Designing a minibinder against RfaH

Our target is RfaH from the Zooshikellaceae, a member of a family of bacterial proteins that regulate transcription and translation.

Here is the target sequence: MWYLLKTKPREEGRAVTHLENQNFTVYCPWIDKLDKTGKIKKEPLFPGYVFLNNERVEGINYTKVRSTRGVANFVRFGINHAQASDDLIERIKRQEALLCAEPKAKFKINQLVEFKEGPFKYLQGIYLNKSGDERCIILLNFLSRSQKVLVPEEEIQAV

And here is the starting binder, a miniprotein of 63 residues: QSSERKREAVELAEEMAEPLARRMGYPGVEVEIDESFFSDENDGFLDQAFILILALIARLRRR

Backbone model:
């Protein structure tokens, strides 16, 4: 069983680090996201929350957890600390793995690409960002005029 | 007692779901969870709340 902790805003990593330094077992799921520049940025899957295994949480350890830097408090339902099953934690871990495995960028930001199909066939442009699962935004510079176009990724290829 | 815990679990799920939808590219999506989706036969309200959130993630990923 796992407790749910509320953290201070944007202090999920701080809370995890300080709790682990006290030998608590914690879990904070993260996702990798591509920003507009193609750089991978980590974000908490559930901002403001971390899971704490209850095996070592007894007696004065509740106070130690609550006083840890980055921790705001335990989540409660009524008078009881809210608890999650181990099965739920495994489900979340599977979802985290799927989210991290999917964002494998086919093209890099600012990469020169060529249209192999579609109305812009044979033209070249600059890959700006992914737009959904199968589309992207290309900066097309034609006759000294720049414009952004939304196209299927299947229409482009690396130069 | 049980309805209080259920309500708190619903509120937690709603609090978490809208920011998640926004971060996944759906700004302005309002998420309202019907308490009838929670089973009174199972006191695992935290599990039920997160299962709904995981289902939302799966639906949004299929876009």
């Amino acid at each position: 069983m796992w407790y749910l902790l509320k953290t201070k805003p944007r202090e999920e990593g701080r809370a995890v680090t300080h709790l682990e330094n006290q030998n608590f077992t914690v879990y904070c799921p993260w996702i990798d996201k591509l920003d507009k520049t193609g750089k991978i940025k980590k974000e908490p899957l559930f901002p403001g929350y971390v899971f704490l295994n209850n095996e070592r949480v007894e007696g004065i350890n509740y106070t130690k957890v609550r006083s840890t830097r980055g921790v705001a408090n335990f989540v409660r339902f009524g008078i009881n600390h809210a608890q999650a099953s181990d099965d739920l934690i495994e489900r979340i871990k599977r979802q985290e793995a799927l989210l991290c495995a999917e964002p494998k960028a086919k093209f890099k930001i600012n990469q020169l690409v060529e249209f192999k199909e579609g109305p812009f066939k044979y033209l070249q442009g600059i890959y700006l960002n992914k737009s959904g699962d199968e589309r992207c935004i290309i900066l097309l510079n034609f006759l000294s005029r720049s414009q952004k176009v939304l196209v299927p990724e299947e229409e482009i290829q690396a130069v | 007692q049980s309805s209080e815990r259920k309500r708190e679990a619903v509120e937690l799920a709603e609090e978490m779901a809208e920011p998640l939808a926004r971060r996944m590219g759906y700004p302005g999506v309002e998420v309202e969870i019907d308490e009838s989706f929670f089973s009174d036969e199972n006191d695992g309200f935290l599990d039920q709340a997160f299962i709904l959130i995981l289902a939302l993630i799966a639906r949004l990923r299929r876009r």

The site combines strands, loops and a helix of the target. Its aromatic residues include Phe46, Tyr49, Phe51 and Phe77, with Leu4 nearby, while the helix presents Leu88, Arg91, Ile92, Gln95 and Leu99. The binder meets this surface with two helices. Every structure and every change in binding discussed here comes from a computer model, and none has been observed in an experiment. Each candidate is built on the best design so far, which we call the baseline.

We begin with Leu12Trp, Phe45Ile and Phe50Ile, which together score about level with the baseline. In the binder's first helix, Trp12 keeps the leucine's contacts with the target's Tyr49 and Phe77 and also reaches Leu4 and Phe46. In the second helix, Ile45 still touches the target's Phe77, while the smaller Ile50 gives up target Leu4 and Phe46 and picks up Ile92. The larger residue at 12 may be covering what the smaller one at 50 vacates. The baseline stays as it is.

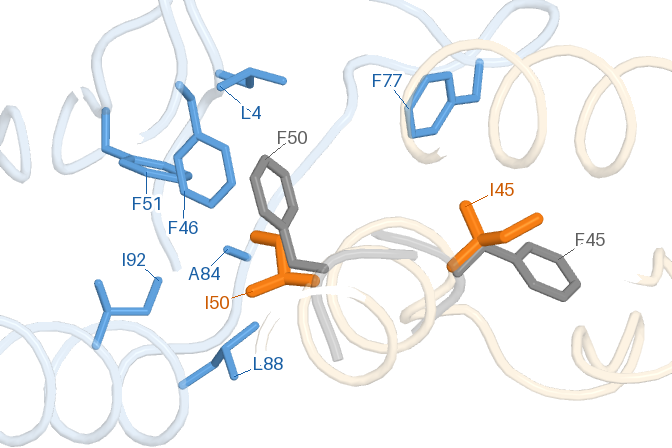
Phe50Ile and Phe45Ile near the target's Leu4, Phe46, Phe51, Phe77 and Ile92, with old side chains in gray, new ones in orange and target residues in blue. Each close-up shows one of several predicted models, with close polar atoms joined by dashes; the text follows the consensus of the predictions, so the two can differ.

Next come Glu8Asp, Ala9His and Ile57Leu, and this candidate ranks far lower. Yet the edited positions keep their partners: Asp8 and His9 lie against the target's Phe77, Asp8 still hydrogen-bonds to the backbone of Gly78, and Leu57 meets Gln95 and Leu99. The binder's Phe45 does move from target Phe77 to Met1 and Gln83. Perhaps histidine crowds a space that suited alanine, but the contacts do not single out a cause.

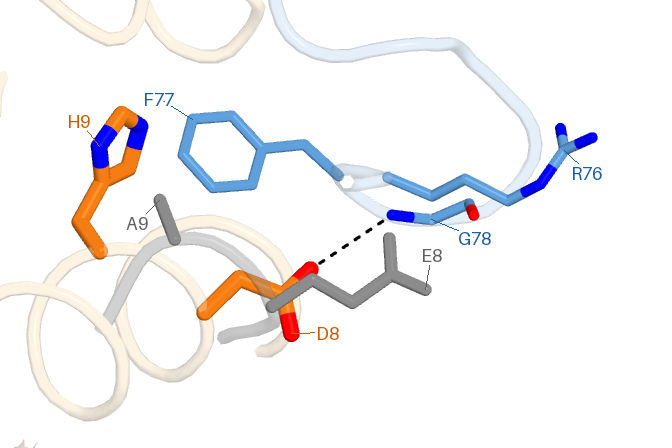
Glu8Asp and Ala9His beside the target's Arg76, Phe77 and Gly78.

The pair Phe45Tyr and Leu54Gln is predicted to weaken binding. Tyr45 rests on the target's Phe77 just as phenylalanine does. The clearer change is at binder position 54, where leucine fits against Arg91, Ile92 and Gln95 of the target helix, and glutamine only grazes Arg91 and Gln95. Arginine and glutamine have polar tips but hydrocarbon stems, so this patch plausibly prefers a nonpolar partner. Neither edit is kept.

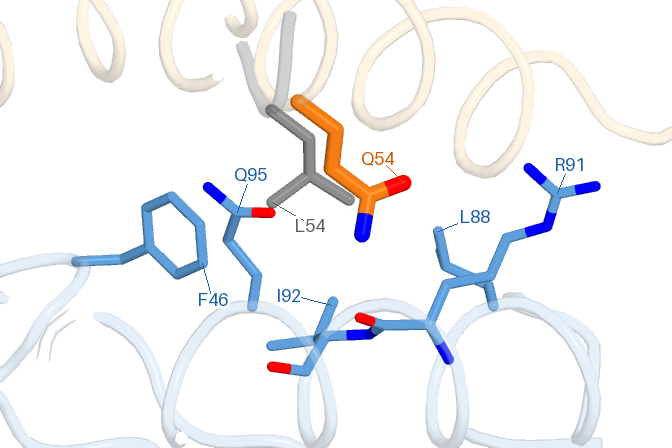
Leu54Gln facing the target's Arg91, Ile92 and Gln95.

With Glu8Gln, Gly44Thr and Ala58Asn, the design scores above the baseline. Gln8 sheds the negative charge but preserves both the contact with target Phe77 and the hydrogen bond to the Gly78 backbone. Thr44, in the loop before the second helix, has no lasting contact with the target. Asn58 adds a hydrogen bond to the target's Gln95, which alanine's methyl group cannot make. That bond is an attractive explanation, although the edits are not tested separately. All three go into the new baseline.

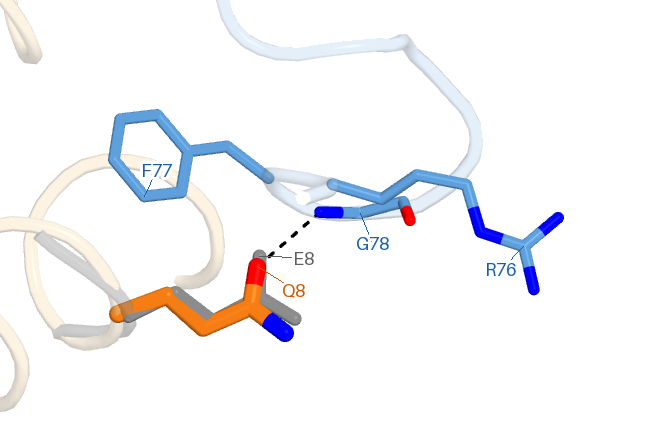
Glu8Gln next to the target's Arg76, Phe77 and Gly78.

Now consider Met16Arg with Phe50Ile, which ranks far below the new baseline. The model cannot place this binder with confidence, so we can only ask what has been removed. Met16 lay against the target's Phe46 and Tyr49, and Phe50 sat among Leu4, Phe46, Phe51 and Leu88. Since Ile50 was tolerated in the first candidate, suspicion falls on the charge introduced at 16. That earlier candidate also had Trp12, however, which may have compensated.

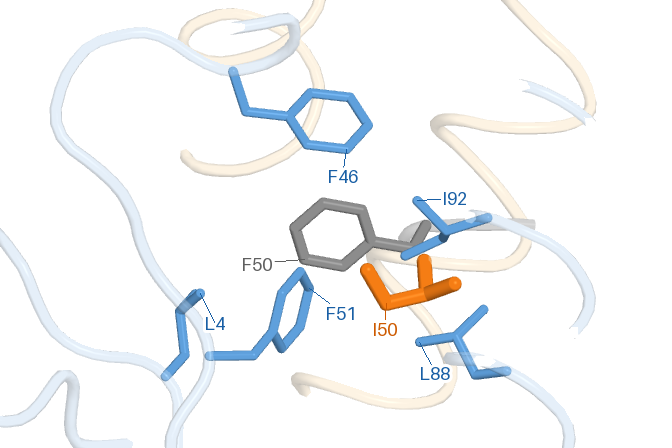
Phe50Ile, with the variant laid onto the earlier design's pose, among the target's Leu4, Phe46, Phe51, Leu88 and Ile92.

Leu12Met, Arg23Asp and Leu54Ile are predicted to weaken binding greatly, and here too no reliable complex emerges. In the baseline, the binder's Arg23 forms a salt bridge with target Glu43, hydrogen-bonds to the backbone of Pro44 and Leu45, and leans on Pro47. Aspartate is too short to reproduce this and would bring a negative charge toward Glu43. The other edits keep nonpolar side chains at 12 and 54, though their altered shapes could contribute.

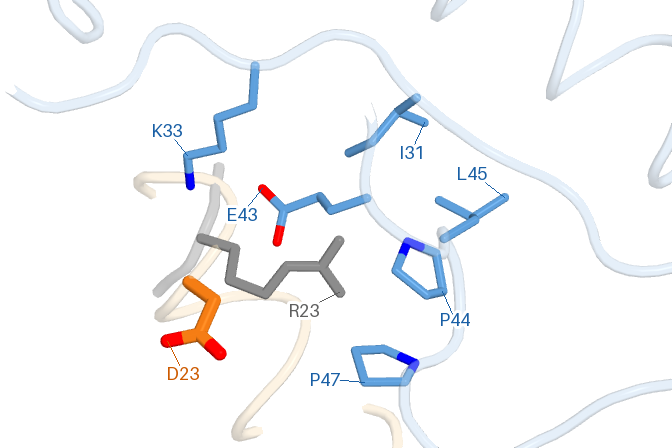
Arg23Asp, with the variant laid onto the earlier design's pose, near the target's Glu43, Pro44, Leu45 and Pro47.

The following candidate carries Arg23Met, Gly25Lys and Tyr26Lys, and it scores below the baseline. Met23 touches the target's Ile31 and Pro47, but the salt bridge and backbone hydrogen bonds are gone. In the binder's adjoining loop, Lys25 only brushes target Glu134, and Lys26 loses the hydrogen bond and packing that tyrosine had with Asp133, outside the main site. Lost polar contacts at either 23 or 26 could account for the drop, and we leave these edits behind.

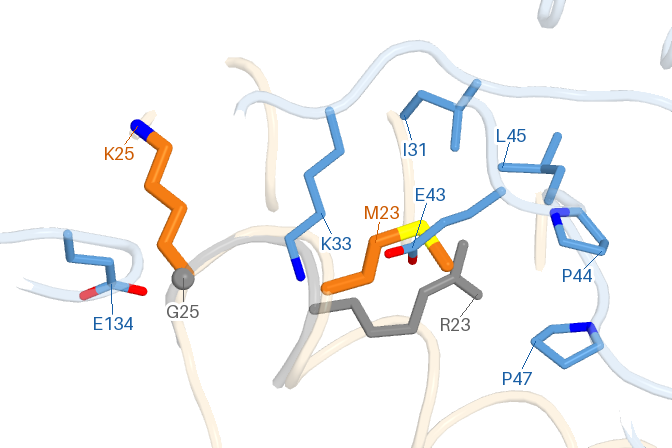
Arg23Met and Gly25Lys with the target's Ile31, Glu43, Pro47 and Glu134.

Combining Gln8Trp, Ile53Asn and Arg63Glu also gives a lower rank. Trp8 lies against the target's Phe77 and Gly78 but lacks glutamine's hydrogen bond to the backbone. Asn53 hardly reaches target Phe46, a ring that isoleucine packed against, and Glu63 at the binder's tail loses arginine's contact with Asp133. Each edit gives something up, so the blame cannot be assigned to one.

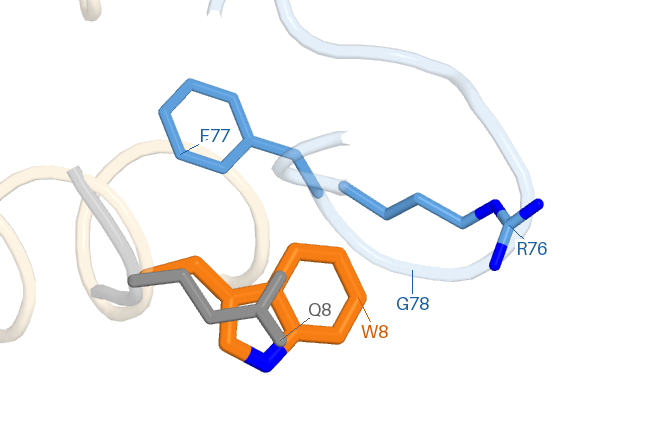
Gln8Trp beside the target's Arg76, Phe77 and Gly78.

Then we have Leu12Phe with Asp34Thr, a pairing predicted to weaken binding. Phe12 retains the target's Tyr49 and Phe77 and extends to Leu4, while binder position 34 lies in a loop with no steady target contact before or after. These contacts do not explain the decline. Threonine might disturb the binder's own loop, or the ring at 12 might carry a cost we cannot see. The baseline is unchanged.

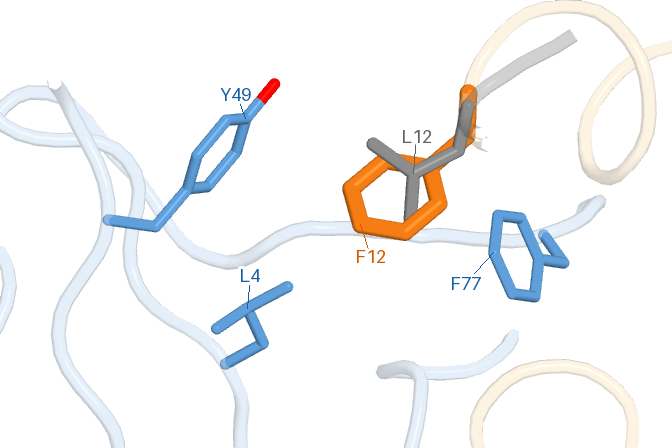
Leu12Phe among the target's Leu4, Tyr49 and Phe77.

Phe45Trp and Leu54Phe enlarge two side chains of the second helix, and the result scores far below the baseline. Trp45 still meets target Phe77, and Phe54 still meets Arg91, Ile92 and Gln95. Their neighbours on that helix suffer, though: Phe50 loses the target's Leu4, Ile53 loses Phe46, and Ile57 loses Gln95. A reasonable inference is that the extra bulk props the helix away from its seat.

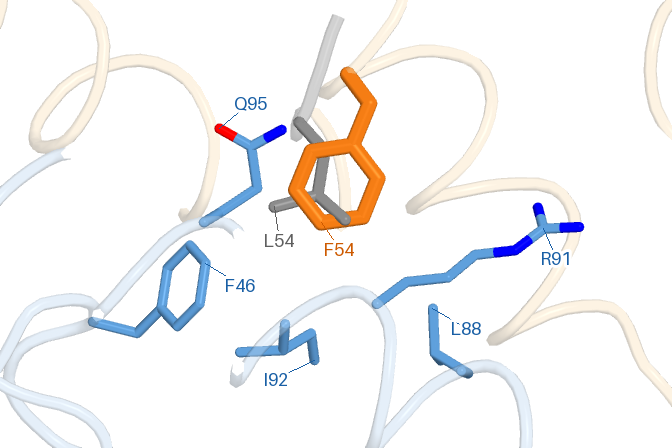
Leu54Phe against the target's Arg91, Ile92 and Gln95.

Leu12Phe returns alongside Leu20Lys and Tyr26Asn, and the candidate ranks much lower, with no dependable placement on the target. The binder's Leu20 had only a faint contact with target Leu45, so lysine may do its harm by upsetting the binder's own packing. Asn26 removes the tyrosine that engaged target Asp133. Phe12 gave a placeable complex before, which points tentatively to its companions.

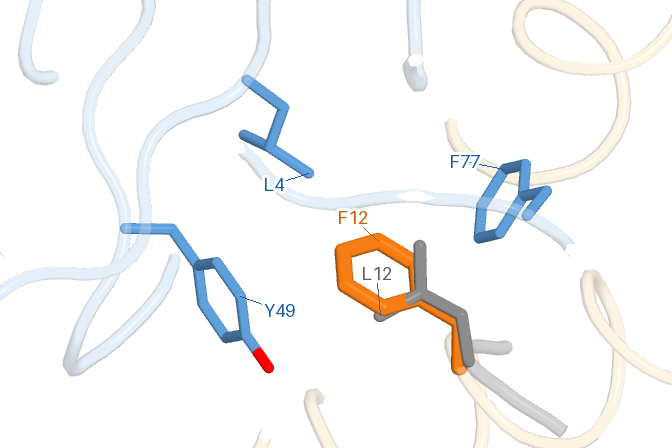
Leu12Phe with the target's Leu4, Tyr49 and Phe77.

For Arg5Leu with Tyr26Leu, the prediction is much weaker binding. Leu5 takes over arginine's contact with the target's Phe77, but Leu26 has no hold on Asp133. Farther away, the binder's Ile57 comes off target Gln95 and Leu99. Every candidate that replaces Tyr26 has now fallen below the baseline, which suggests that the tyrosine matters, although it is never changed alone.

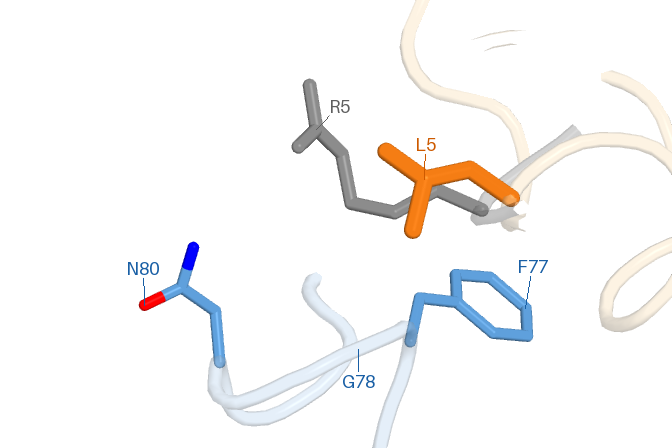
Arg5Leu near the target's Phe77, Gly78 and Asn80.

Another candidate alters the first helix with Arg5Met, Ala9Arg and Met16Phe, and scores far lower. Its position on the target is too uncertain for us to read new contacts. Ala9 sat directly against target Phe77, where a long arginine may not fit, echoing the earlier histidine. Phe16 substitutes a rigid ring for the flexible methionine beside target Phe46 and Tyr49. Either could be disruptive, and Met5 cannot be excluded.

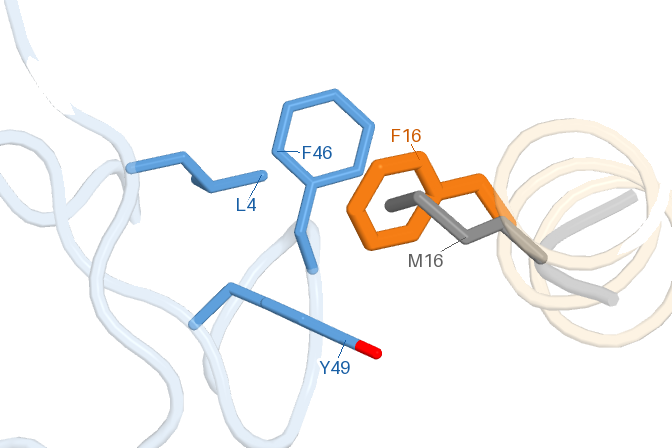
Met16Phe shown with the target's Leu4, Phe46 and Tyr49.

Arg5Ile, Arg23Trp and Phe50Ile together rank well below the baseline, by a large margin. Ile5 stays on the target's Phe77. Trp23 settles against target Ile31 and Lys33, abandoning the Glu43 salt bridge and the backbone hydrogen bonds. Ile50 touches target Phe46, Leu88 and Ile92 but loses Leu4 and Phe51. As with methionine at 23, nonpolar contact seems a poor exchange for arginine's polar network, though the thinner packing at 50 may share the responsibility.

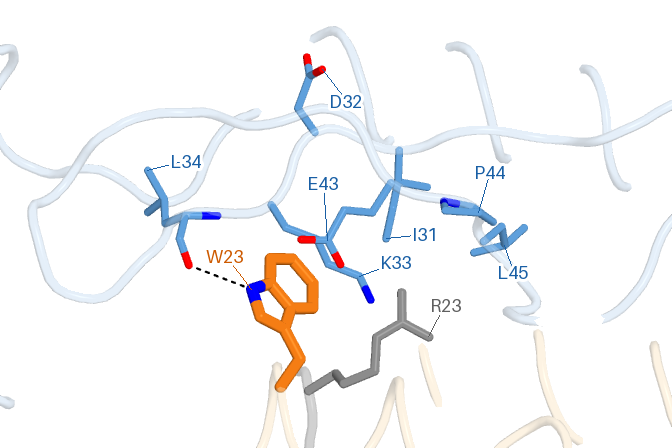
Arg23Trp near the target's Ile31, Lys33, Glu43, Pro44 and Leu45.

We turn to Arg5Glu, Leu12Phe and Val29Leu, which are predicted to strengthen binding. Glu5 remains against target Phe77 and accepts a hydrogen bond from Asn80. Phe12 again adds target Leu4 to Tyr49 and Phe77, while Leu29, in a binder loop, makes no steady contact with the target. Elsewhere, the binder's Thr44 gains a hydrogen bond to the backbone of target Gln83. Phe12 made the same contacts in a candidate that ranked lower, so its value may depend on its company, and the credit belongs to the combination. This becomes the baseline.

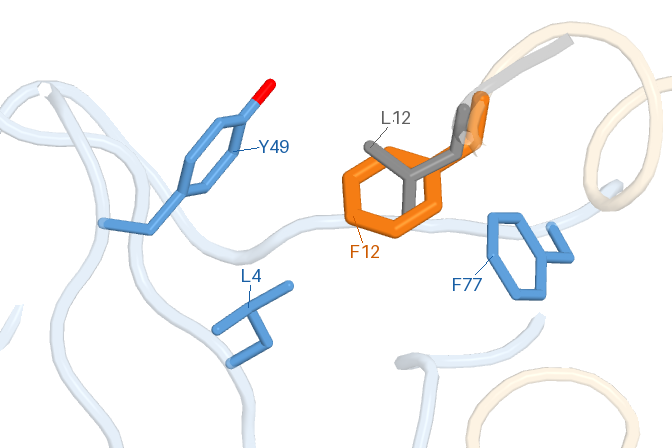
Leu12Phe alongside the target's Leu4, Tyr49 and Phe77.

On that background, Val10Ala and Phe45Leu rank higher. Binder position 10 has no steady target contact with either residue, and the binder's Leu45 keeps the contact with target Phe77, so the contacts offer no clear reason for the gain. Alanine favors helices more than valine does, and leucine may fit the edge of the interface more comfortably than a ring. Both edits are kept.

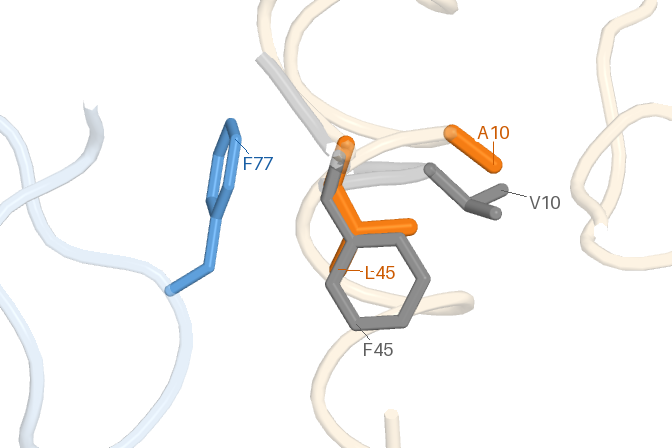
Phe45Leu and Val10Ala shown with the target's Phe77.

That candidate is the best overall, with a confidently modelled interface and a rank far above the starting design. It carries Arg5Glu, Glu8Gln, Val10Ala, Leu12Phe, Val29Leu, Gly44Thr, Phe45Leu and Ala58Asn. The hydrogen bond from Glu5 to target Asn80 does not persist in its model, so we should not lean on it.

Here is the final sequence: QSSEEKRQAAEFAEEMAEPLARRMGYPGLEVEIDESFFSDENDTLLDQAFILILALINRLRRR

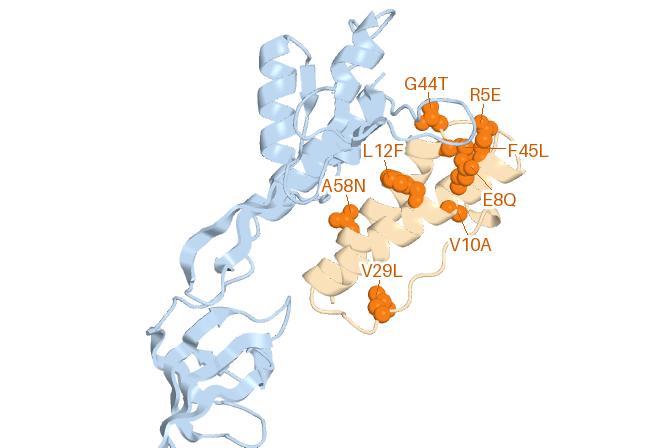
The whole final complex, with the target in pale blue, the binder in pale orange and the side chains that differ from the start as orange spheres.

So what does this target want? Bearing in mind that the edits came in groups, the predictions favor a closely fitted nonpolar centre. The binder's Phe12, Met16, Leu46, Phe50 and Ile53 cover the patch around target Leu4, Phe46, Tyr49 and Phe51, and Leu54 and Ile57 follow the target helix. The target's Phe77 is surrounded by binder positions 5, 8, 9, 12, 45 and 46, with a small alanine favored at 9 and a leucine serving well at 45.

Around that centre, the predictions favor specific polar partners: Arg23 for target Glu43 and the nearby backbone, Gln8 for the Gly78 backbone, and Asn58 for Gln95. The binder's Asp47, bonded to target Ser85, and Arg61, paired with Glu102, are present from start to finish but are never tested. The changes to avoid, on this computed evidence, are replacing the binder's Arg23 or Tyr26, putting charged or polar side chains at 16, 53 or 54, and adding bulk at 9 or at 45 and 54 together.